# Mutating a nanobody against a putative Fis-like DNA-binding protein

A tyrosine is the lone aromatic residue in the patch we are looking at, where two helices and their connecting loop present a mix of charged, polar and greasy side chains. The target is a putative Fis-like DNA-binding protein from Gammaproteobacteria, possibly just one domain of it, and the binder is a 120-residue nanobody.

Target: MKKKRKISNLNNNSLSRAIKEETMSYINKMNGEGVDNLYSLFVNETEKTLISTVLGYHKGNVTKTASYLGINRGTLIKRIKEYDIS

Starting nanobody: QVQLQESGGGLVQAGGSLRLSCAASGRTDRLYLVAWFRQTPGKEREFVAAIVWTDGTTLYADSVKGRLTISRGNAKNTVSLQMNVLKPDDTAVYYCAADQFLSDDDYQYWGQGTQVTVSS

The two are predicted to dock like this:
Amino acid sequence: MKKKRKISNLNNNSLSRAIKEETMSYINKMNGEGVDNLYSLFVNETEKTLISTVLGYHKGNVTKTASYLGINRGTLIKRIKEYDIS
Amino acid sequence: QVQLQESGGGLVQAGGSLRLSCAASGRTDRLYLVAWFRQTPGKEREFVAAIVWTDGTTLYADSVKGRLTISRGNAKNTVSLQMNVLKPDDTAVYYCAADQFLSDDDYQYWGQGTQVTVSS
Repeated sequence: MKKKRKISNLNNNSLSRAIKEETMSYINKMNGEGVDNLYSLFVNETEKTLISTVLGYHKGNVTKTASYLGINRGTLIKRIKEYDIS
Repeated sequence: QVQLQESGGGLVQAGGSLRLSCAASGRTDRLYLVAWFRQTPGKEREFVAAIVWTDGTTLYADSVKGRLTISRGNAKNTVSLQMNVLKPDDTAVYYCAADQFLSDDDYQYWGQGTQVTVSS
């Protein structure tokens, strides 16, 4: 009677499946040990990759990238700097 | 093809400190994750800590949190493990491991290990 049934419904699309698989890959890399900070590790890689991909699509145009992502341009500039995206 | 070389192991009294270093050479530009593991004879290898090569995000096993600190080293292509308030239970061979991808359960590259011995 766990939430697996609802999570399974949420995981019917290709994105949800990919996220599940990569999450398990991180867990396996830690040998199943109790660890901290997995949230930050996974979210940082995901955000960096998303921004890098869309920025590449717009040929480095930050204004168009921010609009496409639906986030503040100033926030995007900060993230690009933090992740050292080129 | 990445080569890893650990250093900094040795004998130390309980309560003491050691700083381990892992030097990576070869095709290091594609590394993603670098980790420290440790192993005592007759036991399975235990995860200690990891650092994301590109952005410095760190992750620690609960058993070592607060005493051990992983960081990028001062030298290019190095990772350090600062070990404080050492206990006899920390005695083990410490291995550096590195991976370019998350697709496998195992890390692609491993060092030879460095012995840490903590005496009472």

None of these nanobodies has been made or assayed, so every structure and binding effect here is a prediction. Numbering runs sequentially along each chain rather than following an antibody scheme. Each mutant is compared with the template, meaning the best design so far. The first template is the starting nanobody, which has no reliable modelled position on the target.

## 1. Y32->M, D99->P, Y107->V

This mutant, with Y32->M in CDR1 and D99->P and Y107->V in CDR3, is predicted to bind worse. It gives up aromatic rings and a negative charge, but neither version docks convincingly, so no contact explains the drop. The template stays.

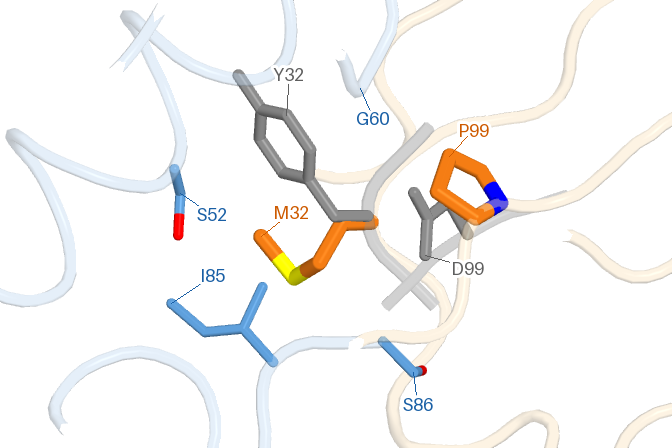
Y32->M and D99->P near target S52, G60, I85 and S86, with the old binder overlaid on the new pose (in close-ups, old side chains are gray, new ones orange and target residues blue). In every panel, a dashed line is a polar contact in that particular model; a bond that most other predictions lack is treated as absent in the text.

## 2. L102->F, D105->P, Y107->F

Predicted affinity is about the same with L102->F, D105->P and Y107->F, all in CDR3. The loop becomes greasier and probably stiffer, yet the nanobody still finds no definite place on the target. Nothing is carried forward.

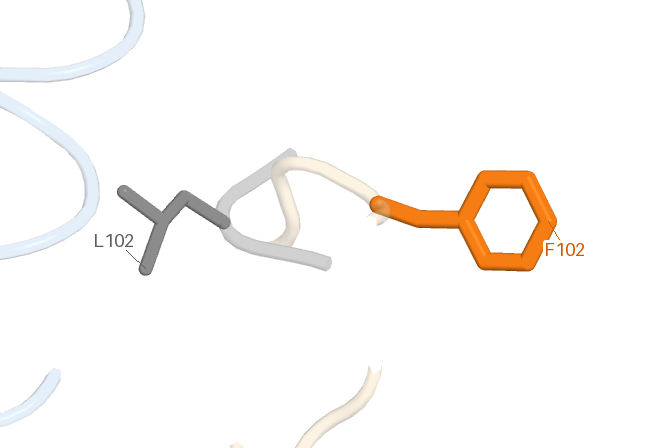
L102->F, with the old binder overlaid on the new pose and no target residue near enough to draw.

## 3. L33->F, F101->T, L102->I

Combining L33->F in CDR1 with F101->T and L102->I in CDR3 leaves predicted binding essentially unchanged. An aromatic ring disappears from one loop and appears in the other, and the pose remains uncertain. The starting sequence is still the template.

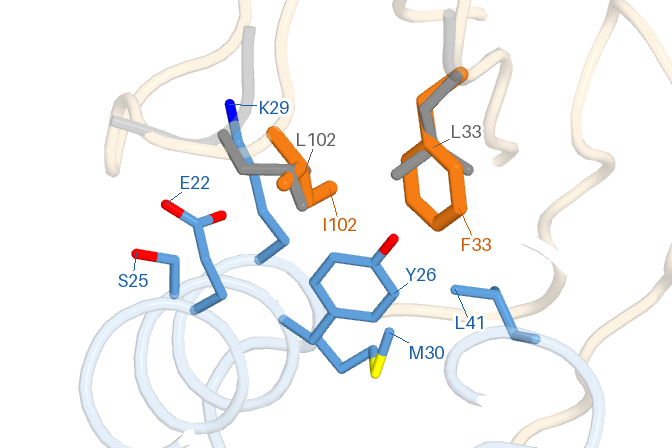
L102->I and L33->F with target E22, S25, Y26, K29, M30 and L41.

## 4. D104->S

D104->S in CDR3 is predicted to strengthen binding. A credible pose now appears, with the backbone of S104 hydrogen bonding to target K29. Since that bond uses the main chain, the benefit may come from removing a charge from the acidic D104-D105-D106 run, or from letting the loop change shape. This becomes the template.

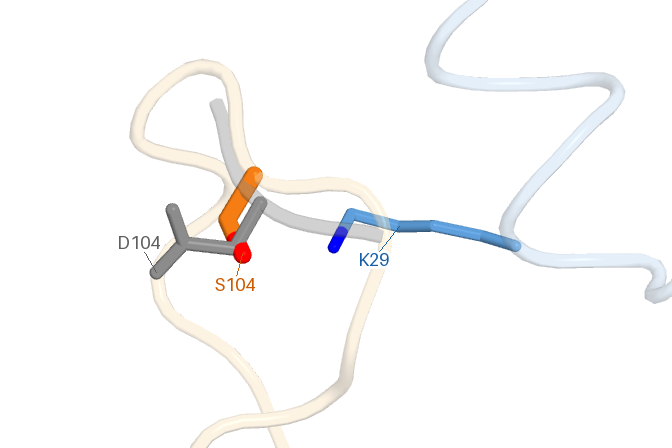
D104->S beside target K29.

## 5. Y32->N, S103->N, D106->E

With Y32->N in CDR1 plus S103->N and D106->E in CDR3, predicted affinity falls. In the template, Y32 hydrogen bonds to target Y26 and rests against Y26 and E45, S103 hydrogen bonds to target E22, and the D106 backbone bonds to target K29. The mutant has no dependable pose, and any of the three changes could be responsible. The template is retained.

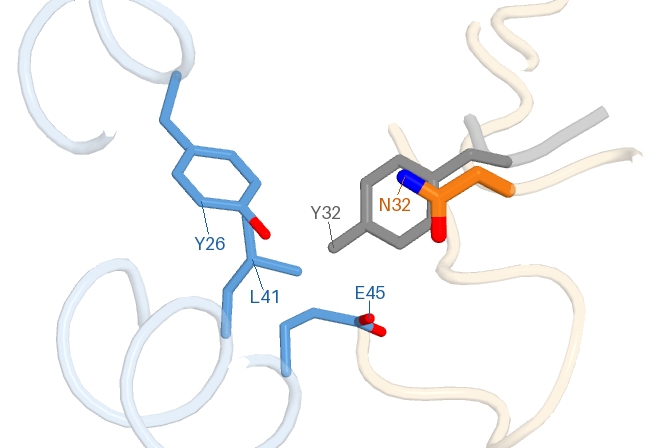
Y32->N with target Y26, L41 and E45.

## 6. Y32->K

On its own, Y32->K in CDR1 is predicted to bind much worse. The tyrosine's contacts with target Y26 and E45 give way to an unresolved pose. This template seems to depend on the ring and its hydroxyl, which a flexible lysine cannot mimic, so it keeps Y32.

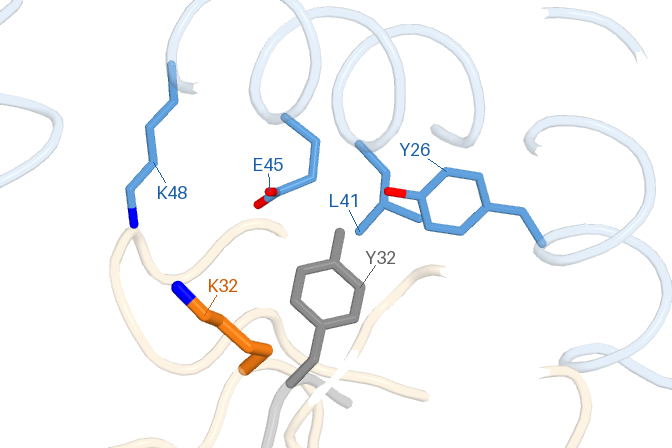
Y32->K with target Y26, L41, E45 and K48.

## 7. V52->S, D55->T, D106->G

V52->S and D55->T in CDR2, together with D106->G in CDR3, are expected to give a much stronger binder. D55 sat uncomfortably close to target E45, acid beside acid, whereas neutral T55 nestles against target N44, E45, K48 and Y83. Binder T54 gains hydrogen bonds to E45 and, through its backbone, K48, while binder T57 reaches target S40.

There are losses too. V52 leaned on target L41, but S52 only grazes L41 and E45. G106 gives up the backbone bond to target K29, and binder F101 leaves target S25, Y26 and K29. Relief of charge repulsion is a plausible contributor, though the mutations are not separated here. All three enter the template.

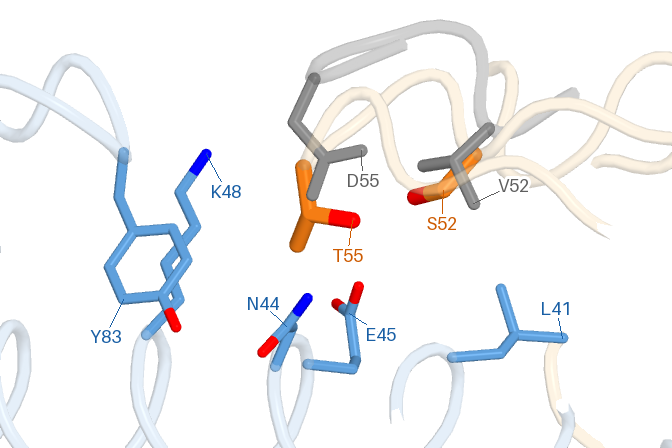
D55->T and V52->S with target L41, N44, E45, K48 and Y83.

## 8. Y32->E, L33->N, S103->T

Predicted affinity falls sharply with Y32->E and L33->N in CDR1 and S103->T in CDR3. E32 trades the tyrosine's contacts for a salt bridge to target K29, and polar N33 hardly reaches target L41, which L33 lay against. Position 103 stays marginal. Binder S52 gains a hydrogen bond to target E45, but binder L102 and S104 lose backbone bonds to target S25, and binder L59 leaves target D36. The new polar contacts apparently cannot cover the losses, so the template stands.

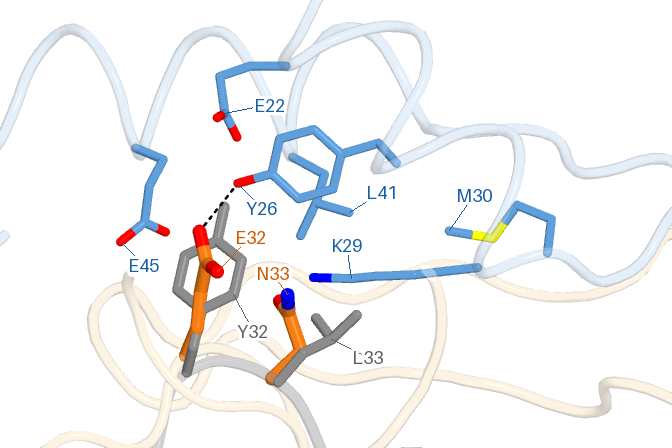
Y32->E and L33->N with target E22, Y26, K29, M30, L41 and E45.

## 9. T55->V

T55->V in CDR2 is predicted to weaken binding. Valine has nearly the same shape and touches the same target residues, N44, E45, K48 and Y83, although binder L59 slips off target L41. The contacts explain little, but a hydroxyl probably suits these polar neighbours better than a methyl. T55 stays.

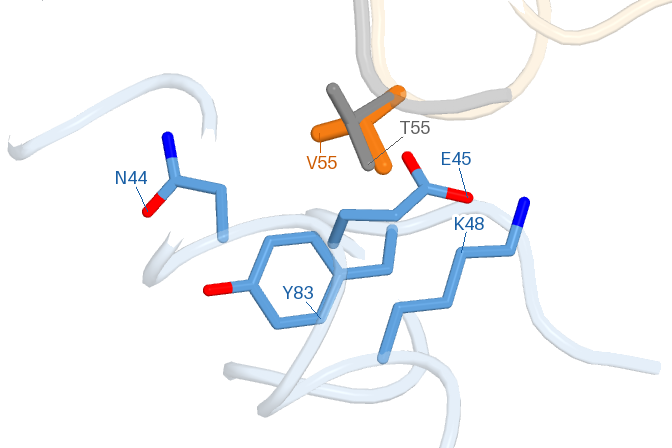
T55->V with target N44, E45, K48 and Y83.

## 10. Y107->E

The CDR3 mutation Y107->E is expected to make a far weaker binder. Y107 lies along target K29 and hydrogen bonds to its backbone, while E107 makes no lasting contact despite its complementary charge. Binder F37 shifts from target N31 to K29, binder D62 leaves target V35, and binder S104 loses its bond to target S25. The tyrosine seems to steady the wider interface, and it is kept.

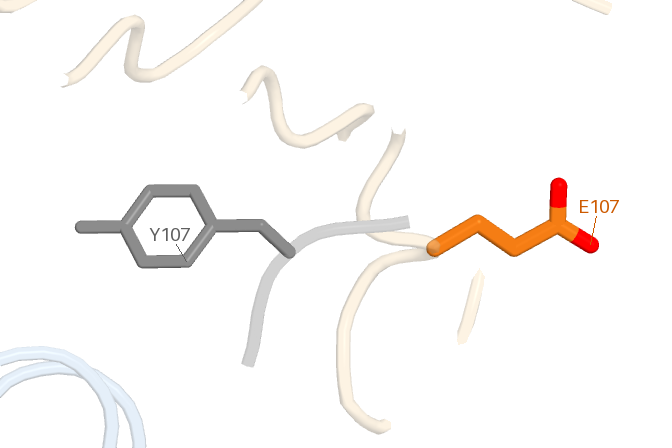
Y107->E, with the old binder overlaid on the new pose and no target residue in drawing range.

## 11. Y32->K, T54->S, L59->I

Predicted affinity rises with Y32->K in CDR1 and T54->S and L59->I in CDR2. K32 exchanges the contacts with target Y26 and E45 for a salt bridge to target E22. S54 preserves the bonds to target E45 and K48, and I59 adds target N37 to the leucine's contacts with M30, V35, D36, L38 and L41. Binder S52 gains a hydrogen bond to E45, while binder L102 loses its backbone bond to target S25.

Y32->K alone was very costly in mutant 6. Perhaps the remodelled CDR2 now holds the pose well enough to spare the tyrosine, but the lysine may be helping or merely tolerated. All three mutations join the template.

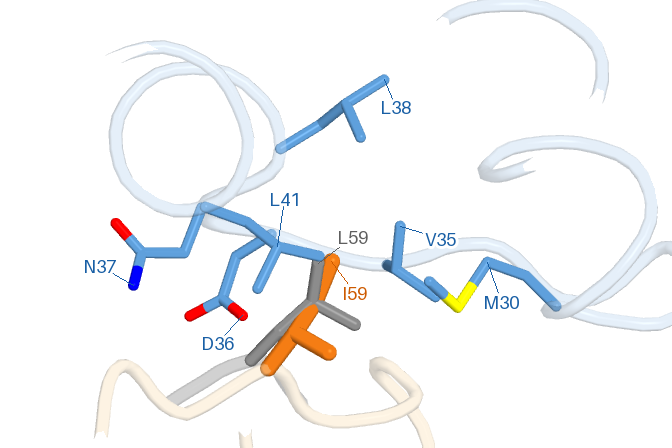
L59->I with target M30, V35, D36, N37, L38 and L41.

## 12. D105->P

D105->P in CDR3 makes little difference to predicted binding. D105 touches and hydrogen bonds to target N28, whereas proline only brushes target K29. Meanwhile binder L102 regains its backbone bond to target S25 and settles against Y26 and K29, which may offset the loss. The template keeps D105.

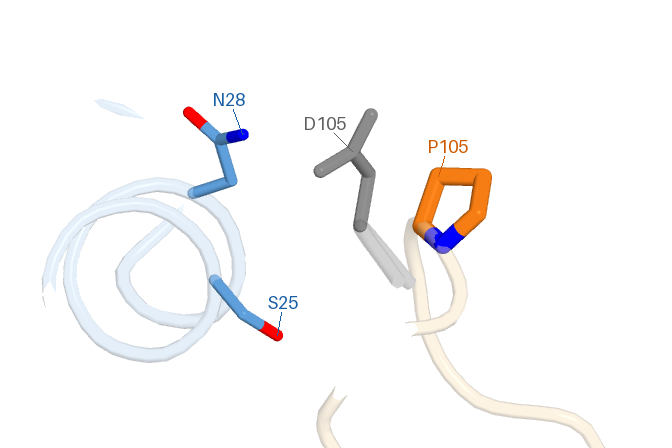
D105->P with target S25 and N28.

## 13. L33->M, I59->Y, S103->R

A mutant carrying L33->M in CDR1, I59->Y in CDR2 and S103->R in CDR3 is predicted to bind far worse. It no longer docks reliably. In the template, L33 sits against target Y26 and L41 and I59 fits along the target's loop, while S103 hardly participates. A bulky tyrosine could crowd that loop, though the other mutations may contribute. None is adopted.

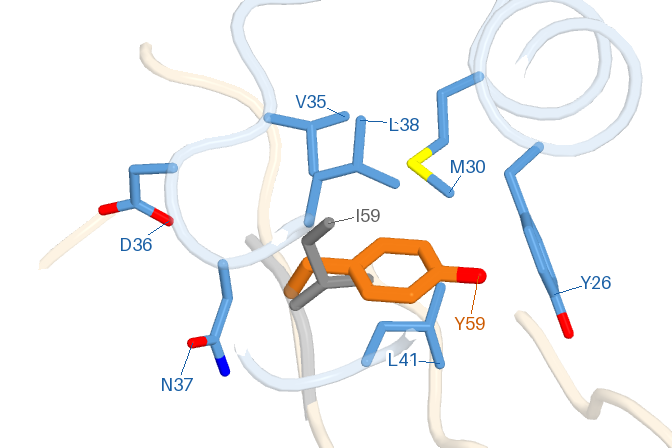
I59->Y with target Y26, M30, V35, D36, N37, L38 and L41.

## 14. Y107->R

Y107->R in CDR3 is predicted to weaken binding. Arginine keeps neither the packing against target K29 nor the bond to its backbone. Binder F101 picks up target E45, but binder F37 again leaves target N31. Since both charges fare badly here, the missing tyrosine is a likelier explanation than repulsion alone. The template is unchanged.

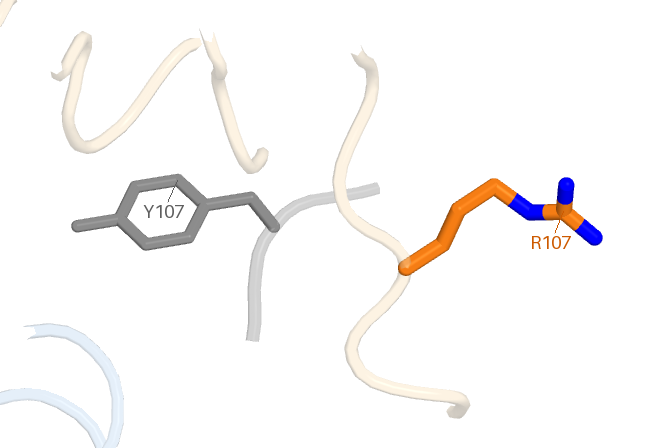
Y107->R, with the old binder overlaid on the new pose and no target residue close enough to show.

## 15. T55->A, I59->V, D99->R

T55->A and I59->V in CDR2, with D99->R in CDR3, are expected to yield a much weaker binder. The pose becomes uncertain. Both CDR2 mutations trim side chains that touched the target, T55 at N44, E45 and K48, and I59 along the loop. D99->R reverses the charge that formed a salt bridge with target K29. Each is a reasonable suspect, and all are discarded.

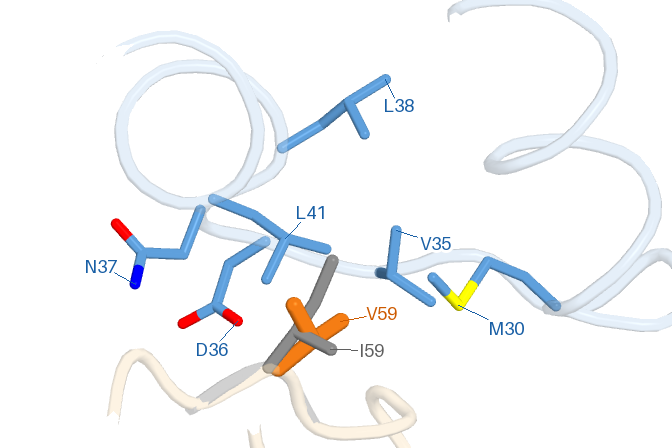
I59->V with target M30, V35, D36, N37, L38 and L41, the mutant overlaid on the template's pose.

## 16. S52->V

Restoring the original CDR2 valine with S52->V makes predicted affinity fall steeply. The hydrogen bond to target E45 is replaced by contact with target L41. Binder L33 loses L41 and binder D99 loses its packing against target K29, although binder L102 reaches target Y26 and the G106 backbone bonds to K29. This isolates serine's value in the current template, probably as a small partner for E45 that leaves room for L33. S52 stays.

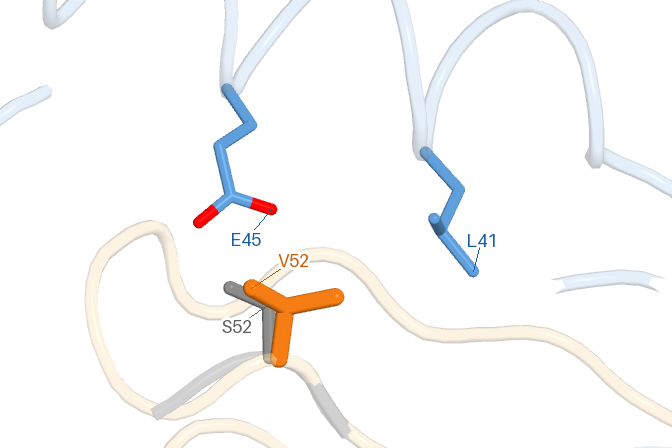
S52->V with target L41 and E45.

## 17. I59->L, D105->P, Q108->E

With I59->L in CDR2 and D105->P and Q108->E in CDR3, the nanobody is predicted to bind worse. L59 loses target N37, P105 loses target N28, and position 108 has no persistent contact either way. The binder's G106 backbone gains a bond to target K29. D105->P was about neutral alone, so suspicion falls on the other mutations or the combination. The template carries on.

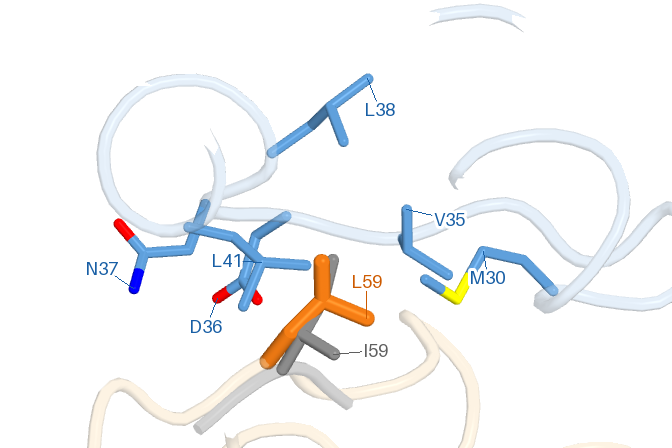
I59->L with target M30, V35, D36, N37, L38 and L41.

## 18. Y107->I

Y107->I in CDR3 is expected to produce a weaker binder. Isoleucine still touches target K29 but cannot hydrogen bond to its backbone, and binder F37 once more loses target N31. Hydrophobic contact appears to do only part of the tyrosine's job, so Y107 remains.

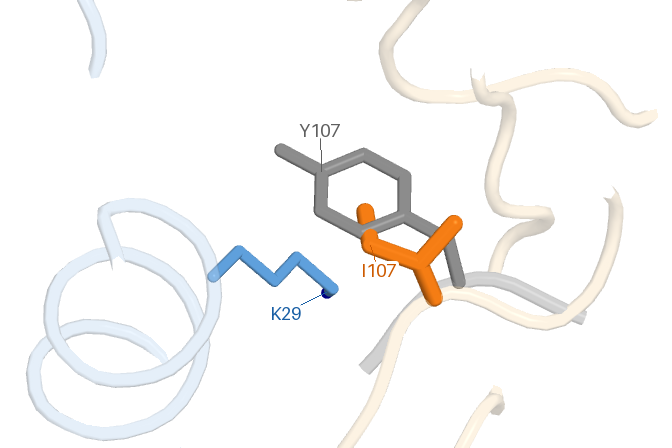
Y107->I beside target K29.

## 19. S54->D, D99->L, S104->V

S54->D in CDR2, with D99->L and S104->V in CDR3, is predicted to weaken binding greatly. D54 keeps the backbone bond to target K48 but puts a negative charge beside target E45, where serine made a hydrogen bond. L99 touches target K29 without the salt bridge, and V104 keeps its backbone bond to K29 but not to S25. The pose shifts, pulling binder L33 off target Y26 and L41 and breaking binder K65's salt bridge to target D36. Poorer charge matching is a likely cause, though no single mutation can be blamed. The template stays.

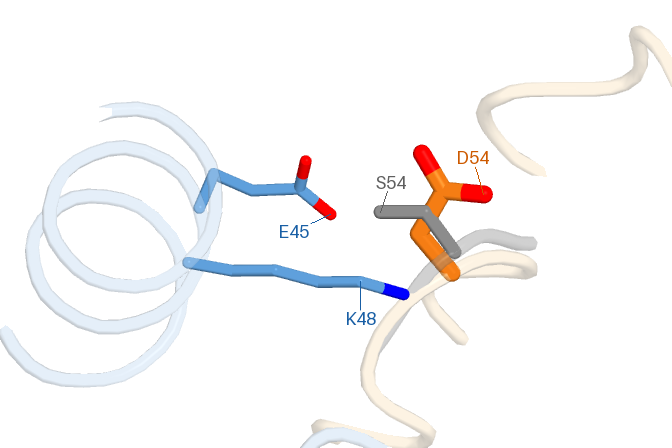
S54->D with target E45 and K48.

## What this target wants from a binder

The best design overall is mutant 11, which carries Y32->K, V52->S, T54->S, D55->T, L59->I, D104->S and D106->G. It has a well-defined modelled interface and is predicted to bind far better than the starting nanobody.

Final nanobody: QVQLQESGGGLVQAGGSLRLSCAASGRTDRLKLVAWFRQTPGKEREFVAAISWSTGTTIYADSVKGRLTISRGNAKNTVSLQMNVLKPDDTAVYYCAADQFLSSDGYQYWGQGTQVTVSS

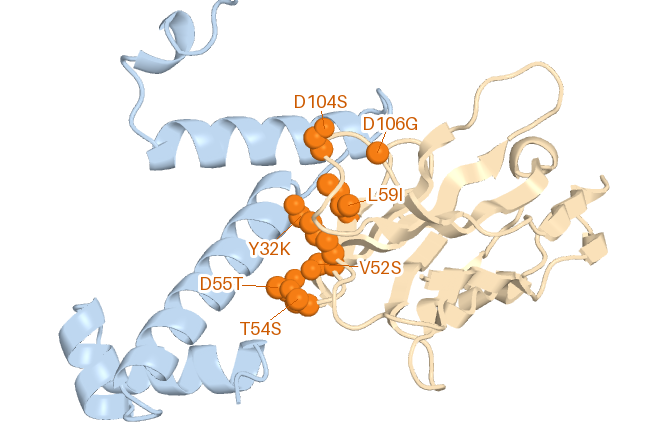
The whole final complex, target in pale blue and binder in pale orange, with side chains that differ from the start as orange spheres.

Around target N44, E45 and K48, the predictions favor small, neutral hydroxyl side chains in CDR2: S52, S54, T55 and T57. Single mutations support serine at 52 and threonine at 55 over valine.

At target K29, they favor binder Y107, which combines packing with a hydrogen bond, and serine over aspartate at 104. Binder D99 adds a salt bridge there, though it is never mutated alone. Binder D105 looks replaceable, and K32's pairing with target E22 appears in a favorable design only after CDR2 has changed.

The target's greasier surface is met by medium aliphatic side chains, binder L33 against Y26 and L41 and binder I59 against M30, V35, L38 and L41. The nanobody framework also covers the target's loop, with F37 on N31, F47 on M30, E33 and V35, D62 on G34 and V35, and K65 paired with D36.

The predictions argue against valine at 52 or 55 and against glutamate, arginine or isoleucine at 107. On the less direct evidence of combined mutations, they also discourage acids facing target E45, loss of the acid at binder position 99, and changing the size of the side chain at 59.